Scientist: A glycine sits at the heart of this site, leaving a bare patch on a helix of Bet v 1-D/H, the major birch pollen allergen. The target sequence is: MVAGVLTQEFTSTVSVDRLWKAGVDDAHNLLPTLLPHIISSIEVLQGSGGPGTLKKFTFTNAETDYKHLTDRVDVYDAPNHIFKHSVIEGGLIGTKLKSYGFEVKVEAAEGGCLIKMKVEYDSIDGGFPTEEEAEKIIGEVVGMTKAVEGHLLANPGAYN

The starting design is a 63-residue minibinder: PTVEEHLEKMLAEFAELAREVEREAERVRRSGNPSPEEKRELRRAIMNLKIASLSLSAVLASS

The two are predicted to dock like this:
Amino acid sequence: MVAGVLTQEFTSTVSVDRLWKAGVDDAHNLLPTLLPHIISSIEVLQGSGGPGTLKKFTFTNAETDYKHLTDRVDVYDAPNHIFKHSVIEGGLIGTKLKSYGFEVKVEAAEGGCLIKMKVEYDSIDGGFPTEEEAEKIIGEVVGMTKAVEGHLLANPGAYN
Amino acid sequence: PTVEEHLEKMLAEFAELAREVEREAERVRRSGNPSPEEKRELRRAIMNLKIASLSLSAVLASS
Repeated sequence: MVAGVLTQEFTSTVSVDRLWKAGVDDAHNLLPTLLPHIISSIEVLQGSGGPGTLKKFTFTNAETDYKHLTDRVDVYDAPNHIFKHSVIEGGLIGTKLKSYGFEVKVEAAEGGCLIKMKVEYDSIDGGFPTEEEAEKIIGEVVGMTKAVEGHLLANPGAYN
Repeated sequence: PTVEEHLEKMLAEFAELAREVEREAERVRRSGNPSPEEKRELRRAIMNLKIASLSLSAVLASS
């Protein structure tokens, strides 16, 4: 069993509240509109956003290694702005990883917020992920969050 | 800041990231046998540029 952790953080001038609303609470509606060339849909299969909520991501084209994945909310801590979720089916599960999941924590900072992102994973064998593949995994979630940030910066009235 | 000001900053960041990719790629090319660190630096620069492009795509989609 191989376990690994990847982290990345960055600051933003967007408030914690706006980033949380757009990037966590409404992301399943927002992301397909922002990144239609990557994400075709995010369908809530069950739940209303708390732990146990299931969401199915369907991807637009073959640029990804997989067509869909099912995501489960593990932690939804709105007061502390901590959101954890895991891929339970599809994606890299069963082919490359035994498990993988994500955490975002949004902290207030002078002038906006600090976004802390983490990926945790357990490999099927010791060869995956390579350094390049690991950076791709965390880069994709960072990219989605940066897309949300870009939308919020371009639309000051959104998610107030 | 205004929407225009944010867009100008995003474009400036994108341009700087593109220049960083060029610098790192040139370093790797001149090396002939690049070190693991040189390869990592190039991959990092490319990923940062890709992330910046997603931000710009989102602004376009929001328009």

How do they meet?

Colleague: The binder's second helix runs over that glycine, the target's G143, from the acidic E131 and E135 at one end of the site to H151 and A154 at the other. The binder's first helix adds contacts through V3 and H6. All structures and changes in binding here are computed, not measured.

Scientist: After L54Q, how well does this binder bind?

Colleague: Probably less well than before. L54, on the binder's second helix, rests against the target's L35 and G143, and the mutant has no reliable placement. A polar amide presumably suits that nonpolar patch less than leucine does.

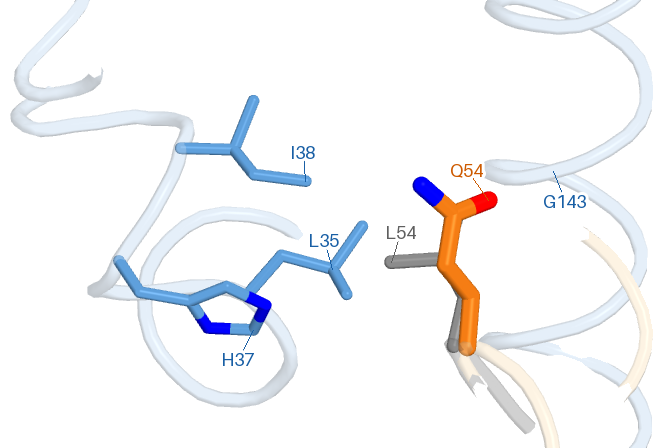
L54Q, with the old side chain in gray, the new one in orange, and target residues L35, H37, I38 and G143 in blue. Throughout, dashed lines are the polar contacts of just the one model drawn; only those that persist from model to model count as bonds in the text.

Scientist: Would R44H hurt how the binder sticks to the target?

Colleague: No, likely no real effect. Arginine and histidine both just graze the target's E135 from the second helix, so there seems little to lose. The binder's S55 gains packing against the target's K146, without evident benefit. The starting sequence remains the working design.

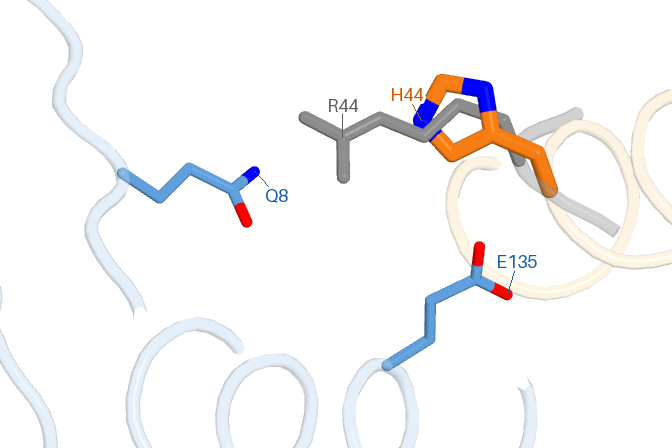
R44H beside the target's Q8 and E135.

Scientist: In terms of binding, is A58S an improvement or a regression?

Colleague: A predicted regression. The binder's A58 nestles against the target's L34 and A147, and with serine the complex becomes uncertain. Serine is hardly larger, so the likely cost is burying a hydroxyl among nonpolar neighbours.

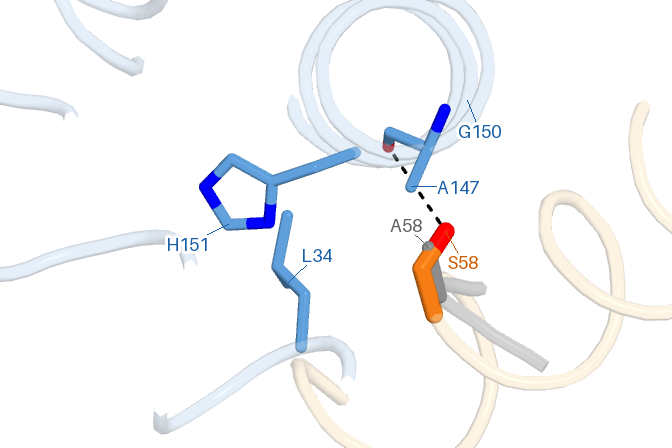
A58S among the target's L34, A147, G150 and H151.

Scientist: How well does it bind after I51L/S62Q?

Colleague: Probably less well. On the second helix, I51 lies against the target's V142, G143 and K146, while S62 hydrogen-bonds to the target's H151. Leucine branches differently and glutamine reaches farther, so either could spoil a close fit. The mutant's contacts are unresolved, and neither edit can be singled out.

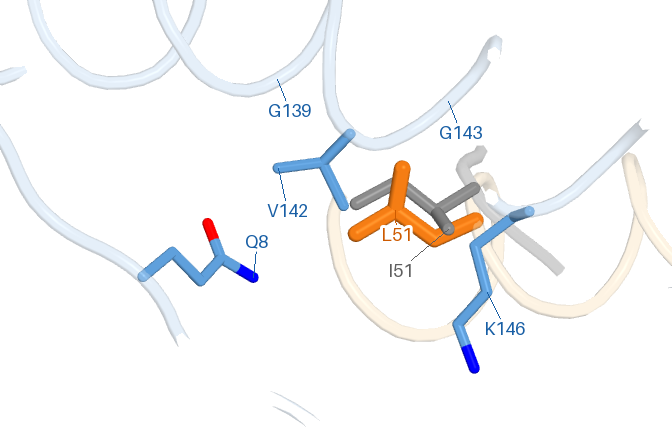
I51L with the target's Q8, G139, V142, G143 and K146.

Scientist: Would H6F/S62E hurt binding?

Colleague: Yes, it's predicted to hurt. The binder's H6 leans on the target's L153, and S62 has that bond to the target's H151. The mutant adds a larger ring and a longer, charged side chain, and settles into no clear position. Both mutants replacing S62 fare worse, hinting that serine fits there, but each carries a second edit.

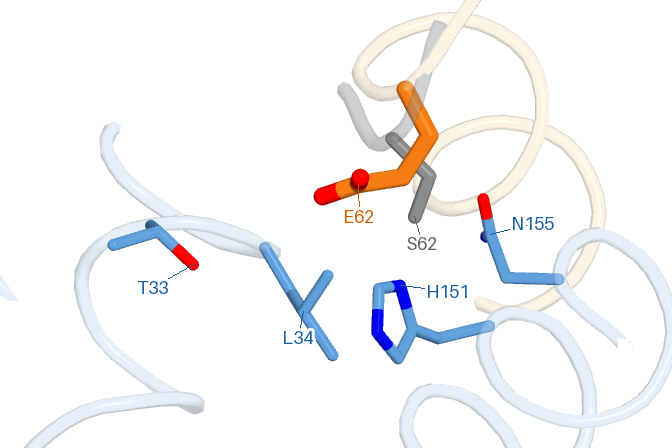
S62E near the target's T33, L34, H151 and N155.

Scientist: Is S57P a step forward or back from the working design?

Colleague: A step back, by prediction. The binder's S57 only brushes the target's L34 and H37, yet the mutant has no dependable docking. Proline lacks the backbone hydrogen a helix needs, so it probably distorts the second helix, which carries most of the interface.

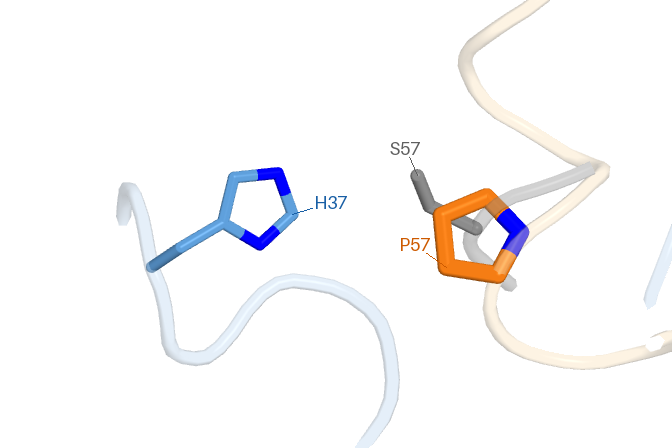
S57P laid onto the earlier design's pose, beside the target's H37.

Scientist: How does binding fare after M47D?

Colleague: It probably weakens. M47, on the second helix, lies across the target's K136 and G139, and with aspartate the binder's position is in doubt. A short carboxylate seems a poor substitute for methionine's flexible, nonpolar chain, even with a lysine nearby.

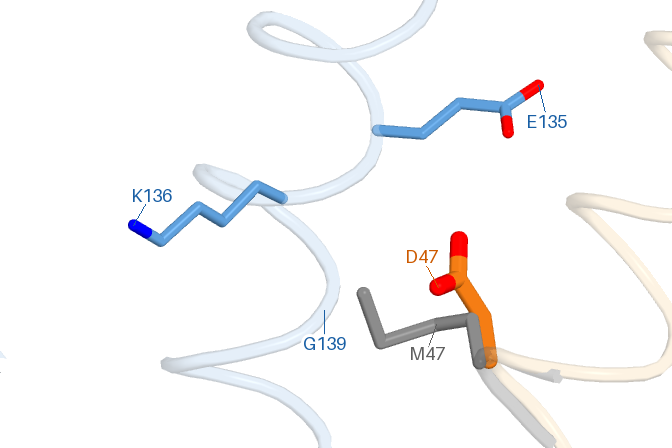
M47D laid onto the earlier design's pose, with the target's E135, K136 and G139.

Scientist: Would M47K hurt the binder's grip?

Colleague: Yes, it's expected to, and again no trustworthy arrangement emerges. Lysine has the length, but brings positive charge toward the target's K136. Since both charges fare worse, this position appears to prefer an uncharged side chain.

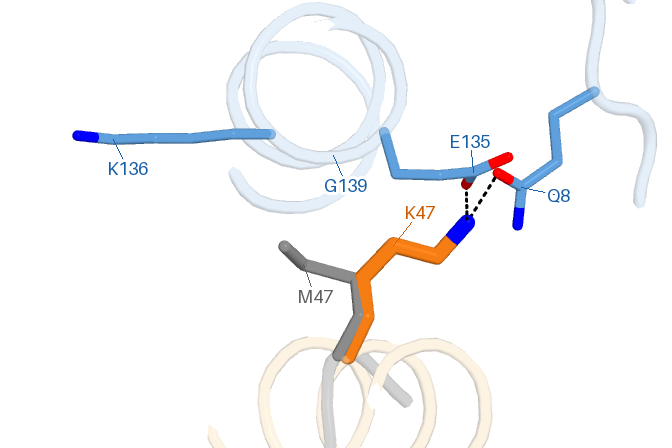
M47K with the target's Q8, E135, K136 and G139.

Scientist: Is V3L/I51D an improvement or a regression?

Colleague: A computed regression, with no well-defined complex. V3, on the first helix, touches the target's A154 and P156, where leucine adds bulk. Aspartate puts a charge where the binder's I51 covers the target's V142 and G143. Burying that charge is a plausible cost, though the edits aren't separated.

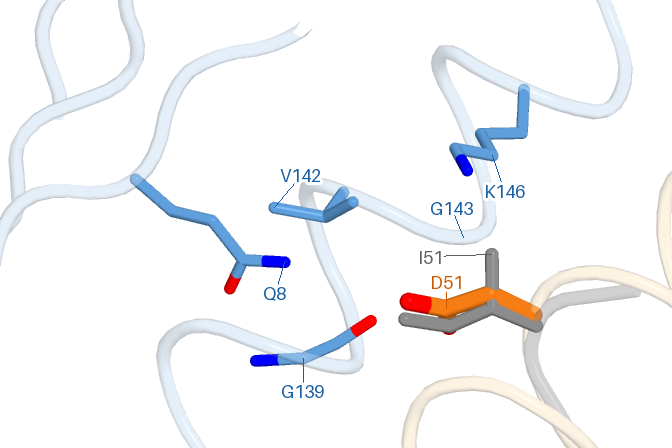
I51D facing the target's Q8, G139, V142, G143 and K146.

Scientist: After H6R/R40E, how well does it bind?

Colleague: Probably less well than before, and its placement is uncertain. R40, on the second helix, forms a salt bridge with the target's E131, which glutamate could turn into repulsion. Arginine in place of the binder's H6 also brings charge beside the target's L153. Either or both may matter.

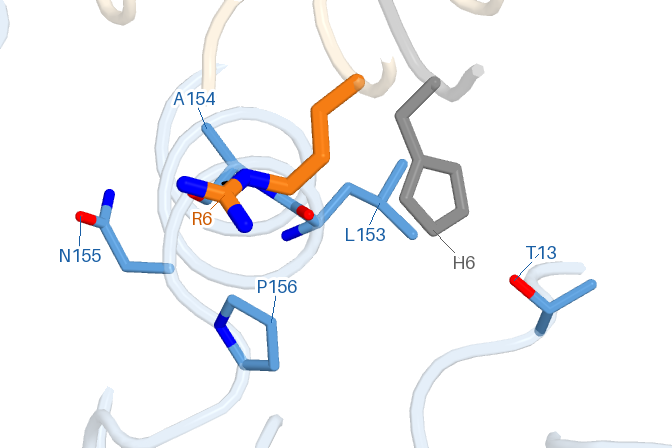
H6R near the target's T13, L153, A154, N155 and P156.

Scientist: Would S55D hurt how it sticks?

Colleague: Yes, that's the prediction. S55, on the second helix, hydrogen-bonds to the backbone of the target's K146, and the mutant can't be placed with confidence. Aspartate cannot donate a hydrogen bond as serine can, and the target's nearby E149 may repel it. The working design is still the starting sequence.

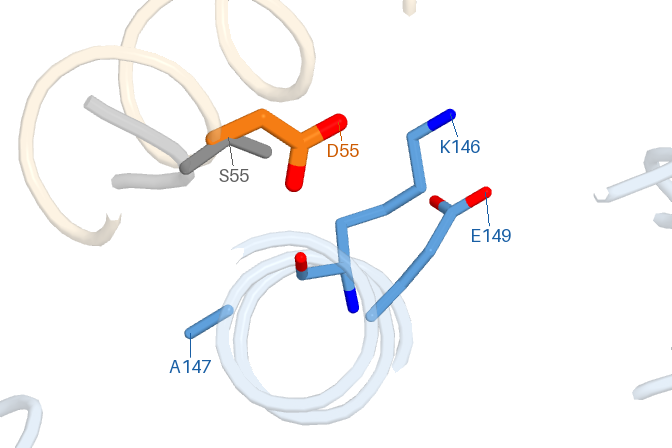
S55D beside the target's K146, A147 and E149.

Scientist: For binding, is V59A a gain or a loss?

Colleague: A large predicted gain, and it joins the working design. Near the end of the second helix, valine contacts the target's G150 and A154, whereas alanine keeps only G150. The binder's S55 gains packing against the target's K146, while the binder's A61 loses its contact with the target's L34. Those contacts alone don't explain so large a change. Perhaps branched valine props the helices apart and alanine lets them seat better.

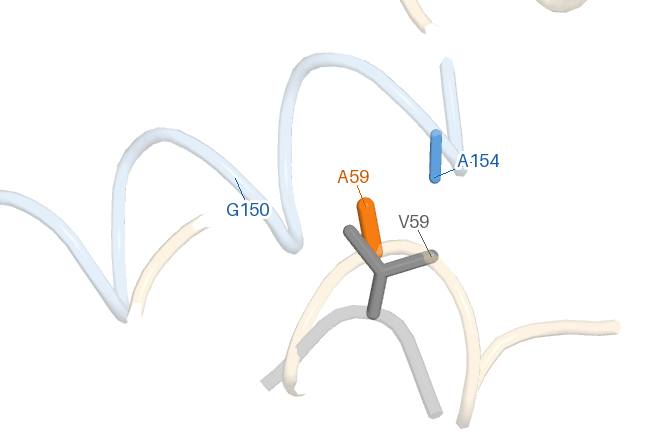
V59A opposite the target's G150 and A154.

Scientist: With K50R added to that, how well does it bind?

Colleague: Probably less well, so K50 stays. This second-helix lysine has no lasting contact with the target, and arginine only skims the target's I38. The contacts offer no clear reason for the decline.

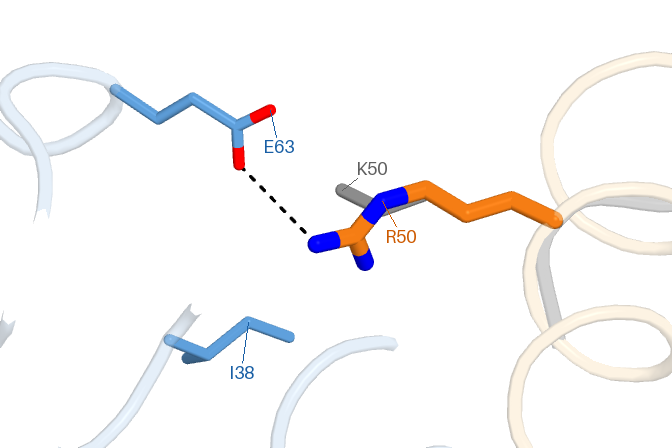
K50R near the target's I38 and E63.

Scientist: Would S55K hurt binding?

Colleague: No, it should help a great deal, actually, and it joins V59A in the working design. Serine's hydrogen bond to the backbone of the target's K146 goes, but lysine still lies along that residue and also reaches the target's E149, packing against it and forming a salt bridge. That apparently outweighs having two lysines close together. It fits the S55D result too: this position seems to respond more to the target's E149 than to the charge on K146.

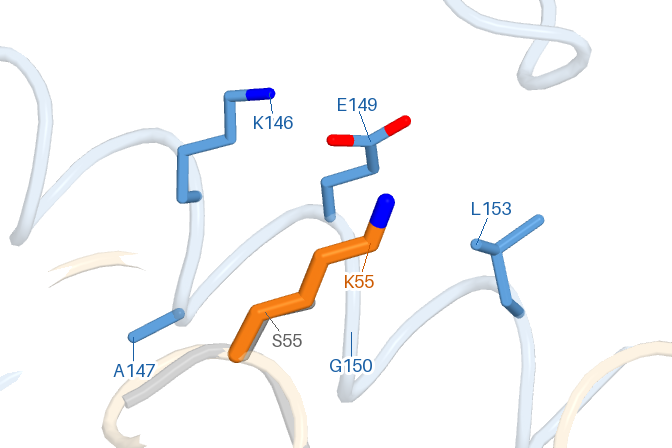
S55K with the target's K146, A147, E149, G150 and L153.

Scientist: Is L54V/A58I an improvement or a regression over that working design?

Colleague: A large predicted regression, leaving no convincing binding position. The binder's L54 now touches the target's L35, I38 and G143, and A58 still fits against the target's L34 and A147. Valine may fall short where isoleucine crowds, and both branch next to the backbone, which helices tend to disfavor. Their shares of the loss are unknown, and neither is kept.

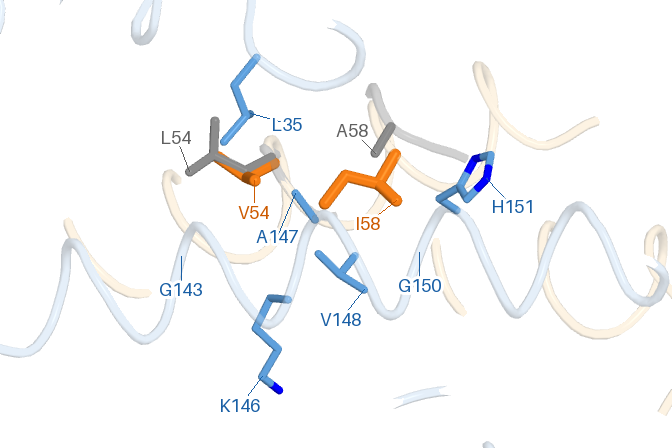
L54V/A58I laid onto the earlier design's pose, with the target's L35, G143, K146, A147, V148, G150 and H151.

Scientist: After A61R/S63Q, how well does the binder bind?

Colleague: Probably better than before, and both edits are kept. A61, late in the second helix, has no steady partner in the working design, whereas arginine lies against the target's L34 and P36, presumably using its long carbon chain. At the binder's tail, S63 only grazes the target's N155, while glutamine hydrogen-bonds to the backbone of the target's A154. Added reach may help at both positions, but neither edit is tested alone.

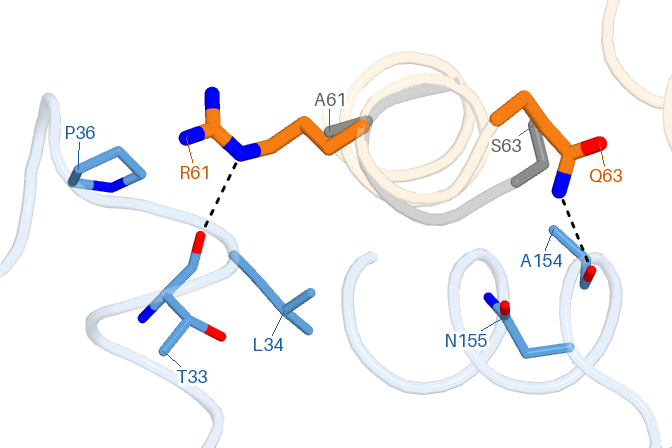
A61R/S63Q with the target's T33, L34, P36, A154 and N155.

Scientist: Which design comes out best overall?

Colleague: The one carrying V59A/S55K/A61R/S63Q, which is predicted to bind far better than the start and has a confidently modelled interface. Its sequence is: PTVEEHLEKMLAEFAELAREVEREAERVRRSGNPSPEEKRELRRAIMNLKIASLKLSAALRSQ

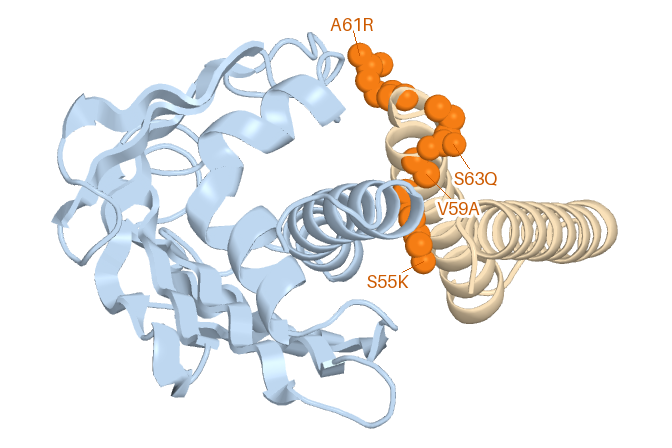
The whole final complex, with the target in pale blue, the binder in pale orange, and the side chains that differ from the start as orange spheres.

Scientist: So what does this target want from a binder?

Colleague: The predictions favor a helix with a closely fitted nonpolar face. The binder's I51 and L54 cover the target's G143 and its neighbours, while small alanines at 58 and 59 face the target's A147 and G150. From the first helix, V3, H6 and M10 cover the target's L153, A154 and P156.

Around that core, they favor positive side chains that reach acids: the binder's K55 to the target's E149, and R40, R43 and R44 to the target's E131 and E135, although histidine at 44 does about as well in the starting design. At the binder's end, S62 hydrogen-bonds to the target's H151 and N155, with the longer R61 and Q63 favored as a pair.

They disfavor polar replacements at binder positions 54 and 58, valine's bulk at 59, an acid at 55, arginine at 50, and proline within the binding helix. Charge at 47 is also disfavored in the starting design, though M47 is not among the final design's main contacts. Overall, they favor keeping the centre snug and nonpolar, with long, charged side chains at the rim where a partner is within reach.